# Mutating a minibinder against 4-hydroxy-tetrahydrodipicolinate reductase

A tryptophan on a target helix is the landmark of this site, which also takes in acidic side chains, exposed backbone and the very start of the chain. The target is 4-hydroxy-tetrahydrodipicolinate reductase from Bacteroidota, an enzyme of lysine biosynthesis. The binder is a 77-residue miniprotein that meets it with helices 1 and 3.

Target sequence: MKTKITIIGYGKMGKGVEVELKRLGADIHLIIDNEDDWALNWGKFLESDIAIEFTTPDTAIQNFKRCFDAGVPLITGTTGWYDRLDEVLEMAKKQNASFIYGSNFSIGAQLMFQLTSCFGKLMSQYEEYNCEIHETHHTTKLDAPSGTAVSLAQILLPELNRLQEWHLAPPLIDNSLPIYSHRVGEAIGEHTVTFSSSVDSLTITHQAHNRSGLIKGAVKALFWLLDHPGIYNFSDIFMSIK

Starting binder: MTEEQRRRRAILEALLDILRDLLSEKIENGDSEAKRILSAAKSIVEEYGKSNGDIDAYANAKQNLRELRHKVKKELE

Folding the sequences together gives this model.
């Protein structure tokens, strides 16, 4: 008997999940994209072994409640609901739910965050090195710095006592971590953390080749949760997922 | 009974029905293990009924029924 997988949310990410599951030969039991789908398919949804959810902040918590009530393990990549995280975790605990949440299911991005934490800890001991972050994205990206670059800065700042904040560079600002944002052609996403001295430089780079990393990470988490019941932040457990 | 208690009961009965359907061929063929599993599942729902339907009893019943279903599905592979 194949694992019965339900996709909740059928936008760009949900369609990507469908493609990846089909590539792996997995059974897609049900696709739910609106309230009518829920009403018509509630009985079929109860047959689900696990669900994967990519919707909107406005719909996410109700989807979580339905999965918890049905006893269906759930992976969610929906963000924008985290102001109610404690409420959601309490509901999950009360129902003995299996639940993974995460803001970034890209394995490479998670590894970059782990390497950056270690990098900051090591380099904090050598004050001759100055830190900077560079990010490069396509010309149509409106926000700067990128969310990933801000995350890298937030990982580094606790390790680098001389730095109190980050800022968008130029200009350079004393005791502030510069982030340089570049907009180039059709660049998908590149992030560097560099420590430089008068004698050498050390750099960690993450370069995305396509947007499928999030989908693949979420699908790997889905299969991992089946064997590891519990409530998890993806950032805490991605190293255990193979 | 409250609306929430009715909903919980309906979900547990649906989970029991799903498990019964998975076991139906083996039970028709006289499989004693399948009969024991179905009997255990029925007992889970009965014990929930005696509990006044609180959230802890519901969570346990739901988890136990799904664990039985998972075990049955692995054995059918």
């Amino acid at each position: 008997m194949k694992t019965k997988i339900t996709i909740i949310g059928y936008g760009k990410m949900g369609k990507g999940v469908e493609v990846e599951l089909k590539r792996l030969g997995a059974d897609i039991h049900l696709i739910i994209d609106n309230e009518d789908d829920w009403a018509l398919n509630w009985g079929k949804f109860l047959e689900s072994d696990i669900a994967i959810e990519f919707t909107t902040p406005d719909t996410a918590i109700q989807n979580f409640k339905r999965c918890f009530d049905a006893g269906v393990p759930l992976i969610t990549g929906t963000t924008g609901w985290y102001d109610r995280l404690d409420e959601v975790l309490e509901m999950a605990k009360k129902q003995n739910a299996s639940f993974i949440y995460g803001s970034n299911f890209s394995i490479g991005a998670q590894l970059m965050f782990q390497l950056t934490s270690c990098f900051g800890k090591l380099m904090s001991q050598y004050e001759e090195y100055n830190c900077e972050i560079h990010e490069t994205h396509h010309t149509t990206k409106l926000d700067a710095p990128s969310g990933t670059a801000v995350s890298l800065a937030q990982i580094l700042l606790p390790e680098l006592n001389r730095l109190q904040e980050w800022h968008l560079a130029p200009p350079l600002i004393d005791n502030s971590l510069p982030i340089y944002s570049h907009r180039v052609g059709e660049a998908i996403g590149e992030h560097t953390v560099t420590f430089s001295s008068s004698v050498d430089s050390l750099t960690i780079t993450h370069q995305a080749h396509n947007r499928s990393g999030l989908i693949k990470g979420a699908v790997k988490a889905l299969f991992w949760l089946l064997d590891h019941p519990g409530i998890y932040n993806f950032s805490d457990i991605f190293m255990s997922i193979k | 009974m409250t609306e929430e208690q009715r909903r919980r009961r309906a979900i547990l009965e649906a989970l029991l029905d799903i498990l019964r359907d998975l076991l139906s061929e083996k039970i028709e063929n006289g499989d004693s293990e399948a009969k024991r599993i179905l009997s255990a599942a029925k007992s889970i729902v009965e014990e929930y009924g005696k509990s006044n339907g609180d959230i802890d009893a519901y969570a346990n019943a739901k988890q136990n029924l799904r664990e039985l279903r998972h075990k049955v599905k692995k054995e059918l592979e």

All structures here, and all verdicts on whether binding rises, falls or holds, come from computation rather than measurement. Each trial mutates the best design so far, called the parent, and is compared with it.

## Trial 1: R66T

Binder Arg66, on helix 3, hydrogen-bonds to the backbone of target Leu46, Ser48, Ala70 and Gly71, and also rests against Gly71. What happens when it becomes threonine?

Prediction: A large loss, and the parent stays. The mutant has no reliable placement on the target. Threonine is probably far too short to span the backbone groups that arginine ties together.

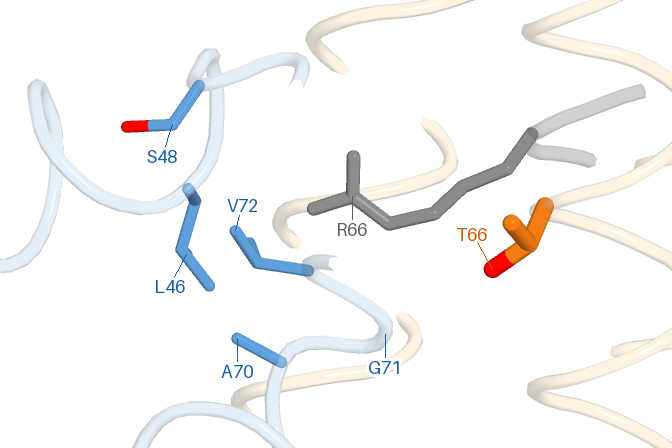
R66T beside target Leu46, Ser48, Ala70 and Gly71, with the old side chain gray, the new one orange and target residues blue. In every panel, a dashed line is a polar contact in that particular model; some don't hold up in repeat predictions, and the text doesn't count them.

## Trial 2: K62S

Binder Lys62, on helix 3, lies against target Ala70 and Gly71 and hydrogen-bonds to Gln95 and the backbone of Phe68. How does serine fare here?

Prediction: Serine brings a loss and is dropped. The modelled complex is too uncertain to show new contacts, but so small a side chain may leave this patch uncovered.

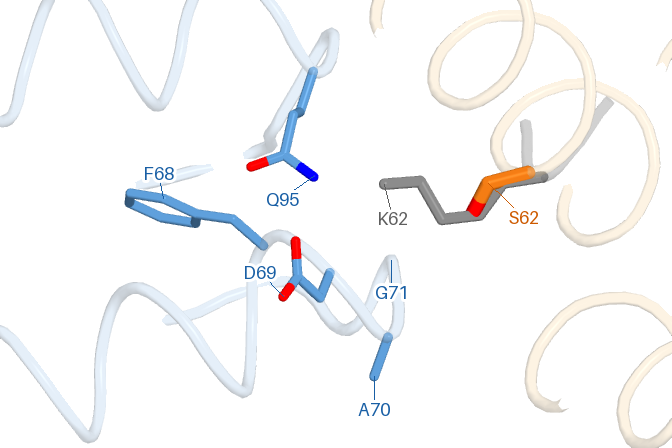
K62S with target Phe68, Ala70, Gly71 and Gln95.

## Trial 3: K62Y

Tyrosine offers a ring and a hydroxyl where binder Lys62 touches target Phe68, Ala70, Gly71 and Gln95. What does the exchange do?

Prediction: The loss is large, so lysine remains. No convincing bound arrangement emerges. A rigid ring may be too bulky this close to the target backbone.

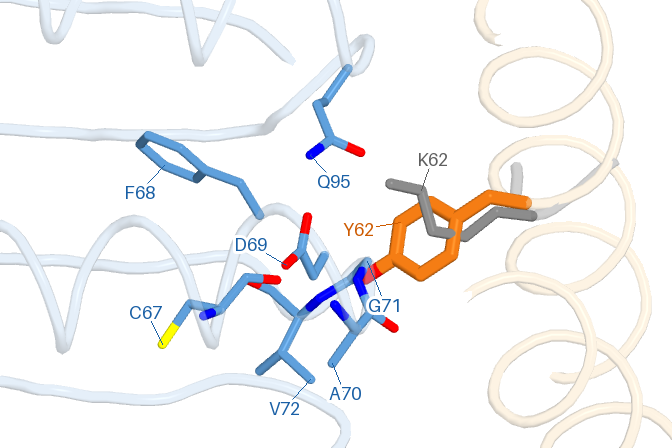
K62Y laid onto the parent's pose, near target Phe68, Ala70, Gly71 and Gln95.

## Trial 4: I11Y

On helix 1, binder Ile11 nestles against target Trp42 and Asp69. What follows if tyrosine takes its place?

Prediction: A large loss follows, and the mutation is set aside. How the mutant would dock is unclear. The space beside the tryptophan plausibly suits a compact hydrophobic group better than a long aromatic one.

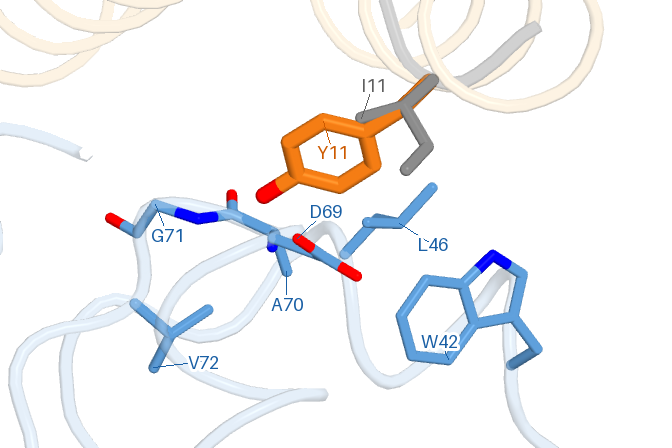
I11Y laid onto the parent's pose, near target Trp42, Leu46 and Asp69.

## Trial 5: A59Q

Binder Ala59, on helix 3, sits against target Gln95. Glutamine adds length and an amide, but with what effect?

Prediction: This is a loss, and alanine is retained. With no dependable structure, the cause is a guess: the helix may pass too near the target to admit a longer side chain.

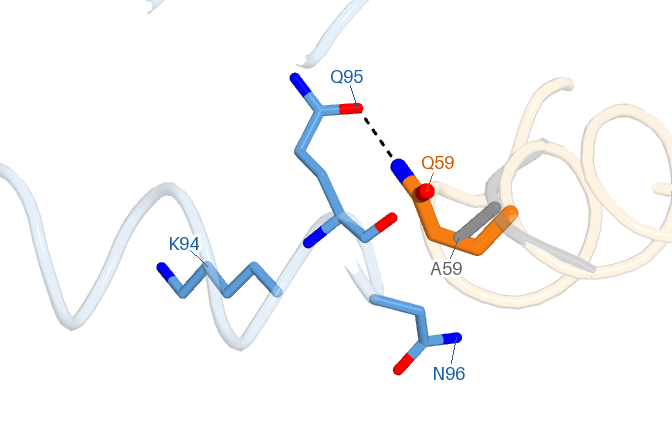
A59Q with target Lys94, Gln95 and Asn96.

## Trial 6: L76I

Near the end of helix 3, binder Leu76 leans on target Met1. Does it matter if its isomer, isoleucine, stands in?

Prediction: There is essentially no change, and the parent stands. Ile76 also touches target Met1, suggesting that this contact is not fussy about branching.

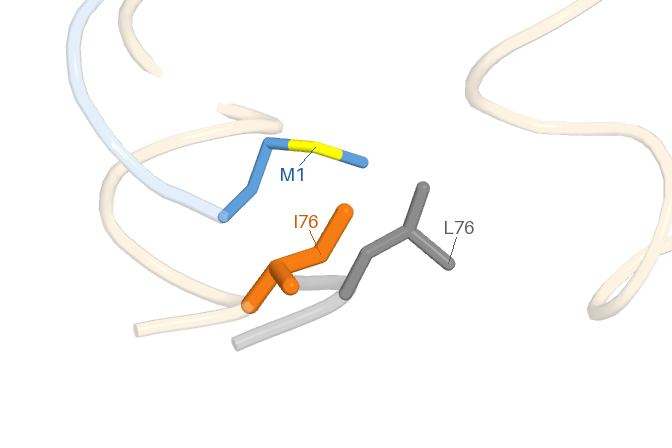
L76I with target Met1.

## Trial 7: L22Q

Binder Leu22, on helix 1, only grazes target Met1. What comes of making it a polar glutamine?

Prediction: Binding holds about level, and the mutation is not adopted. Gln22 has no lasting contact with the target, and leucine probably had little to give up. Elsewhere, binder Arg69 trades its hydrogen bond to the backbone of target Leu46 for packing on Glu47 and a salt bridge with Asp49, while nearing the like charge of Lys4. These shifts may offset one another.

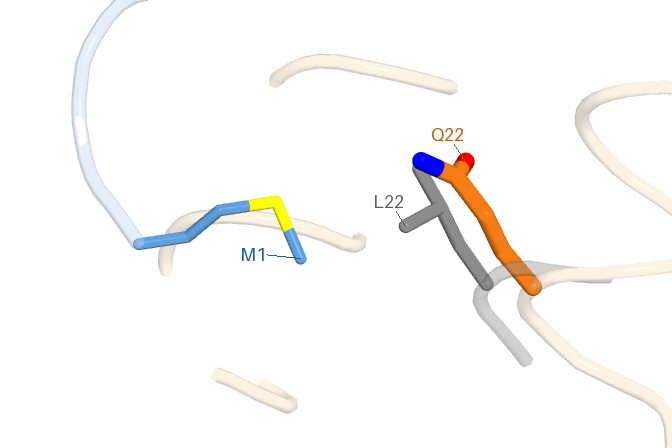
L22Q with target Met1.

## Trial 8: R66K

Lysine keeps the positive charge of binder Arg66, which bonds to the backbone of target Leu46, Ser48, Ala70 and Gly71. How do the two compare?

Prediction: Lysine gives a large loss, with no trustworthy docking, so arginine stays. Taken with the threonine result, this points to the guanidinium group itself. Its flat fan of hydrogen-bond donors can bridge backbone oxygens in a way a single amine cannot.

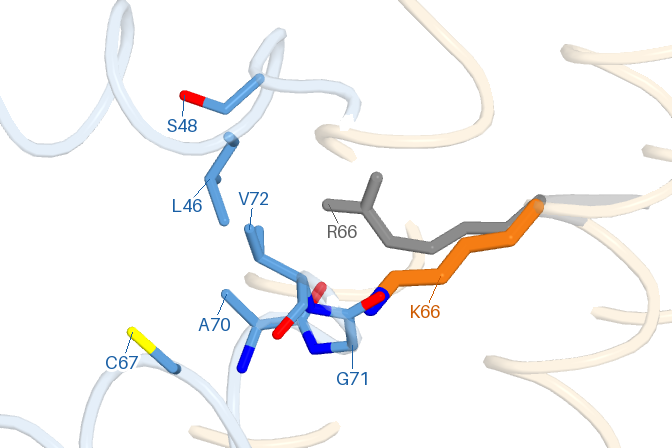
R66K laid onto the parent's pose, near target Leu46, Ser48, Ala70 and Gly71.

## Trial 9: K62A

Binder Lys62 covers target Ala70 and Gly71 and bonds to Phe68 and Gln95. What if it is trimmed to helix-friendly alanine?

Prediction: The result is a large loss, and the parent is unchanged. The binder's position becomes uncertain. As with serine, there may be too little side chain to fill the space, though nothing seen explains why alanine fares worse.

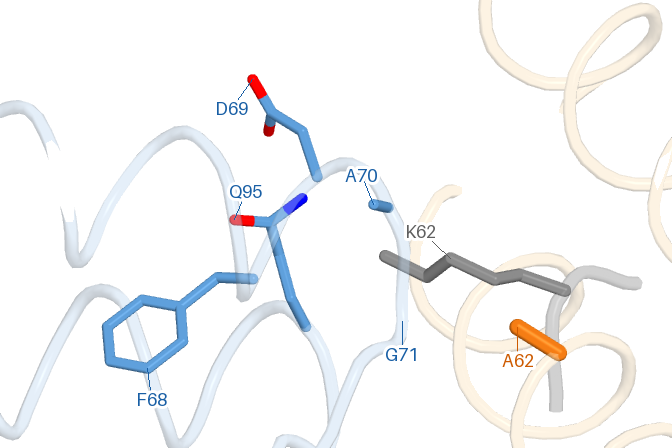
K62A with target Phe68, Ala70, Gly71 and Gln95.

## Trial 10: K73F

Binder Lys73, on helix 3, forms a salt bridge with target Asp49 and lies along Met1. How does phenylalanine do between these neighbors?

Prediction: It causes a large loss and is discarded. No well-defined complex results. A ring could in principle pack against methionine, but it has no charge to offer the aspartate, which is the likely problem.

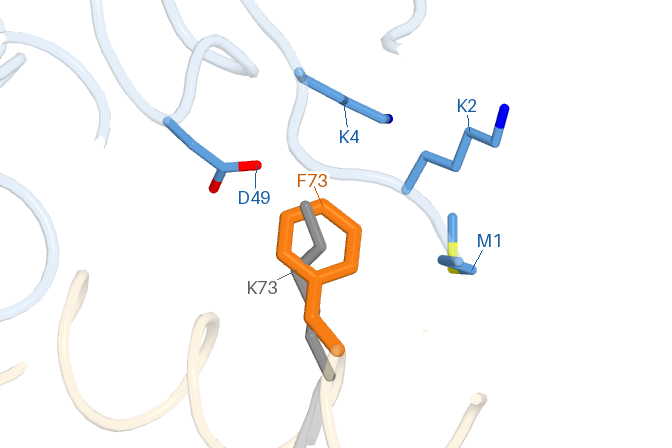
K73F with target Met1, Lys2, Lys4 and Asp49.

## Trial 11: I11R

Binder Ile11 contacts both target Trp42 and the acidic Asp69. What does a positively charged arginine do in its place?

Prediction: Isoleucine stays, because the loss is large. The model cannot settle on a binding mode. Like tyrosine, arginine is longer and more polar than isoleucine, and it probably spoils a snug hydrophobic fit.

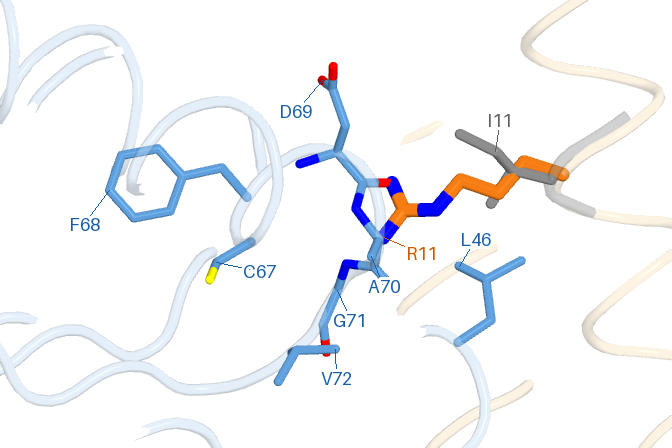
I11R laid onto the parent's pose, near target Leu46, Asp69 and Ala70.

## Trial 12: R7F

Binder Arg7, a turn before Ile11 on helix 1, makes a salt bridge with target Asp69. What is the effect of phenylalanine?

Prediction: A large gain makes this mutant the new parent. Phe7 packs against target Asp69, and binder Ile55 picks up a contact with target Lys94. The ring may extend the hydrophobic patch around binder Ile11, which could be worth more than a salt bridge competing with water.

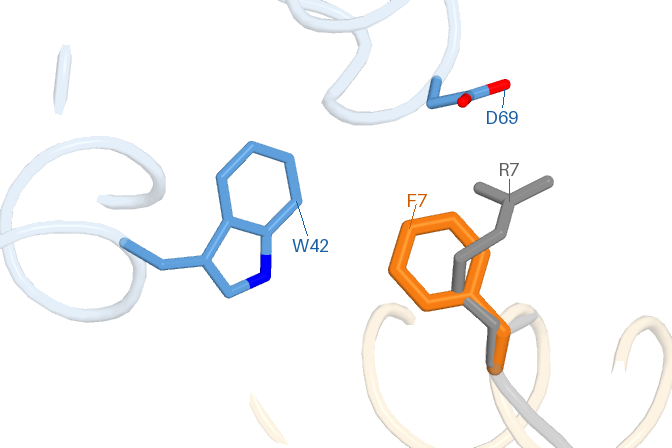
R7F with target Trp42 and Asp69.

## Trial 13: K73E

In the parent carrying Phe7, binder Lys73 pairs with target Asp49. How does reversing its charge with glutamate play out?

Prediction: Reversal produces a large loss, and lysine is kept. The mutant finds no credible fit on the target. Repulsion between glutamate and the aspartate is the simplest explanation.

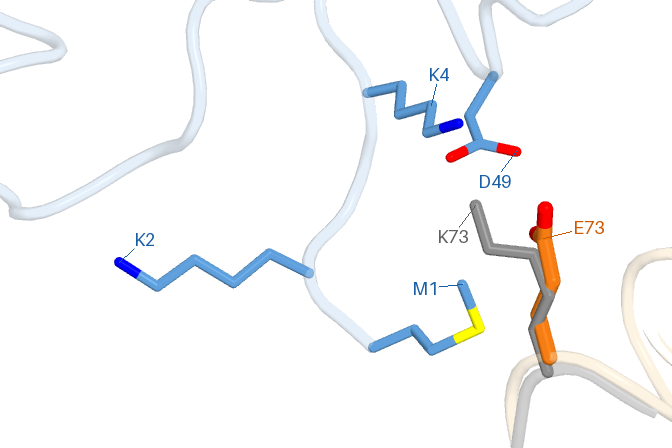
K73E laid onto the parent's pose, near target Met1, Lys2, Lys4 and Asp49.

## Trial 14: L76M

Binder Leu76 still rests on target Met1. What difference does a more flexible methionine make?

Prediction: The outcome is roughly neutral, so leucine remains. Met76 preserves the contact with target Met1. Leucine, isoleucine and methionine appear interchangeable here, perhaps because the end of the target chain can adapt to each.

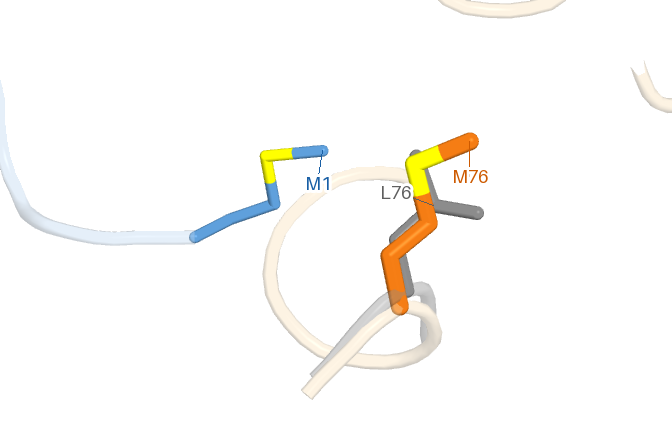
L76M with target Met1.

## Trial 15: K73L

Binder Lys73, the partner of target Asp49, now becomes an uncharged leucine. Which way does binding move?

Prediction: It moves toward a loss, and the parent is kept. Leu73 makes no persistent contact with the target. Binder Ile18 and Arg69 lose their contacts with target Leu46, and binder Leu76 leaves target Met1. Toward the other end, binder Arg8 gains a salt bridge with target Asp69, while binder Tyr58 and Lys62 make new contacts with target Gln95.

The lysine's salt bridge seems to hold down its end of the interface, which fits the losses with phenylalanine and glutamate too.

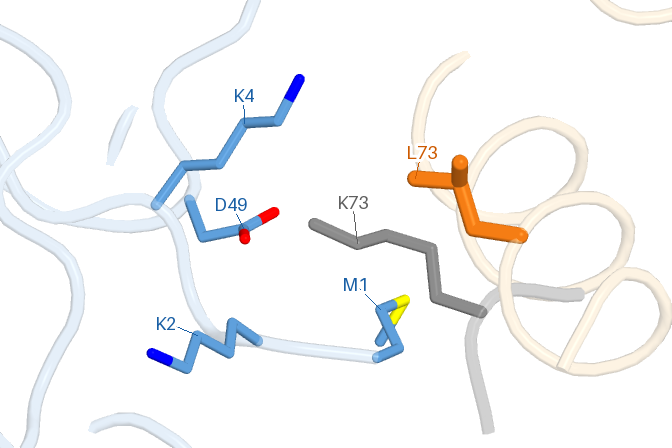
K73L with target Met1, Lys2, Lys4 and Asp49.

## Trial 16: A59M

In the current parent, binder Ala59 touches target Gln95 and Asn96. What happens with the long, nonpolar side chain of methionine?

Prediction: Methionine is rejected with a large loss, and its complex is poorly defined. Since polar glutamine also loses, size is a likelier obstacle than polarity.

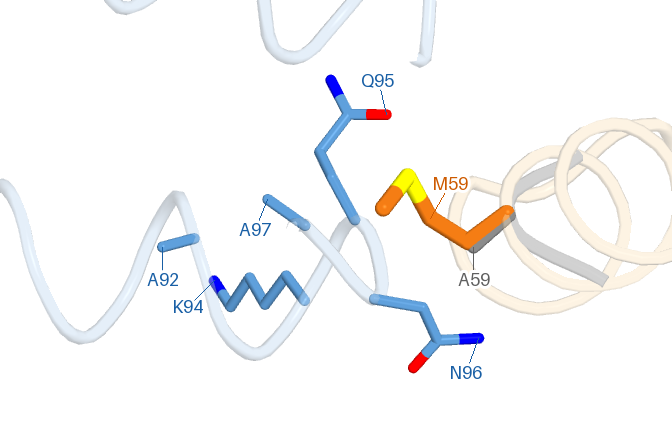
A59M laid onto the parent's pose, near target Lys94, Gln95 and Asn96.

## Trial 17: K62V

Binder Lys62 continues to pack on target Ala70 and Gly71 and to bond with Gln95 and the Phe68 backbone. How does a branched, nonpolar valine compare?

Prediction: Valine delivers a gain and joins Phe7 in the new parent. It makes only glancing contact with target Asp69, Ala70 and Gly71. Binder Tyr58 now packs on target Asp69, while binder Ile55 and Ala59 lose touch with target Lys94 and Asn96, respectively.

These contacts do not readily explain the gain. Valine may fill more space than serine or alanine without the bulk of tyrosine, but those were tested before R7F, so the background could also matter.

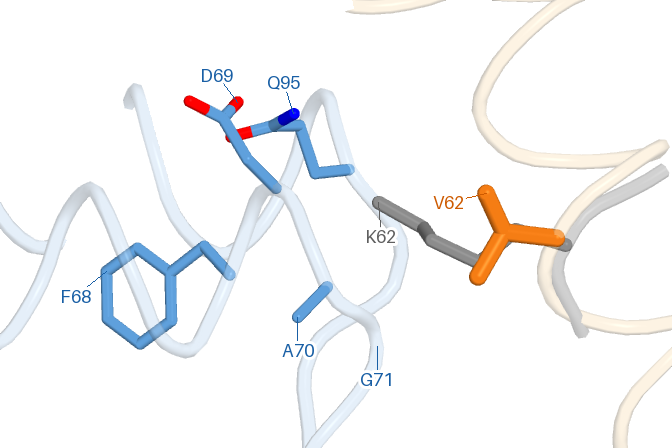
K62V with target Phe68, Asp69, Ala70, Gly71 and Gln95.

## Trial 18: Y58F

Binder Tyr58, on helix 3, packs against target Asp69 and hydrogen-bonds to its backbone. What does removing the hydroxyl do?

Prediction: Little changes, and tyrosine is retained. Phe58 keeps the packing without the hydrogen bond, so the hydroxyl appears dispensable.

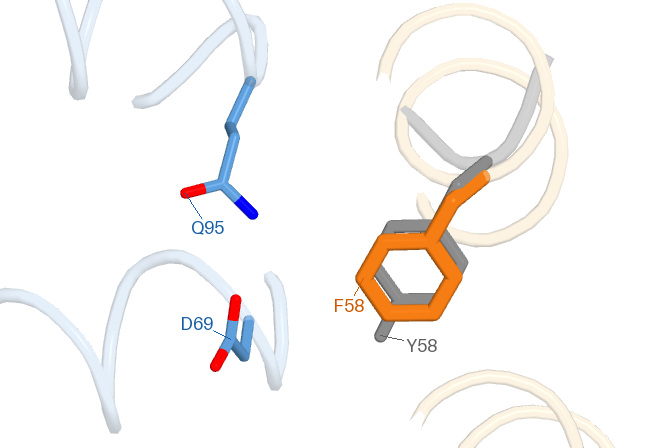
Y58F with target Asp69 and Gln95.

## The final design

The best design is R7F/K62V, a large predicted gain over the start, with a confidently modelled interface.

Final binder: MTEEQRFRRAILEALLDILRDLLSEKIENGDSEAKRILSAAKSIVEEYGKSNGDIDAYANAVQNLRELRHKVKKELE

In this model, binder Phe7 joins Ile11 against target Trp42. Binder Glu4 and Arg8 form salt bridges with target Lys65 and Asp69, respectively, although Arg8 also lies near the like charge of Lys65.

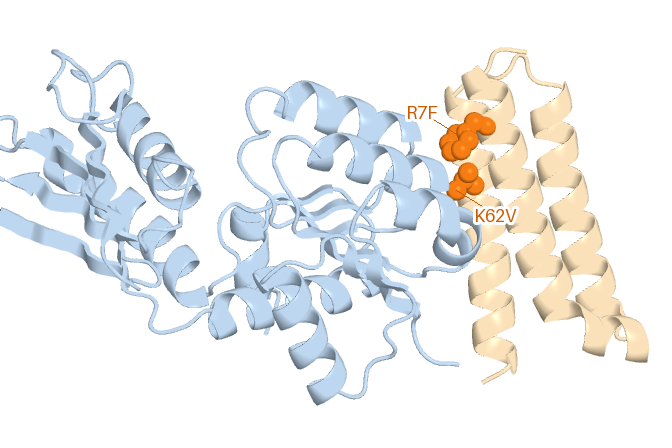
The whole final complex, with the target pale blue, the binder pale orange and the side chains that differ from the start as orange spheres.

## What this target wants

The predictions favor arginine at binder position 66 to bridge the target backbone at Leu46, Ser48, Ala70 and Gly71, and lysine at 73 to pair with target Asp49. Beside target Trp42 and Asp69, they favor phenylalanine at binder position 7 and compact isoleucine at 11. Helix 3 does best with a small alanine at 59, facing target Gln95, and with valine at 62, at least alongside Phe7.

Other binder positions look more forgiving: 58 takes tyrosine or phenylalanine, 76 takes leucine, isoleucine or methionine, and 22 tolerates glutamine. Binder Ile18, Ile55, Gln63 and Arg69 also touch the target but are untested.

The predictions argue against replacing binder Arg66, even with lysine, and against removing or reversing the charge at 73. They also disfavor long side chains at 11 and 59, and tiny ones or a bulky tyrosine at 62.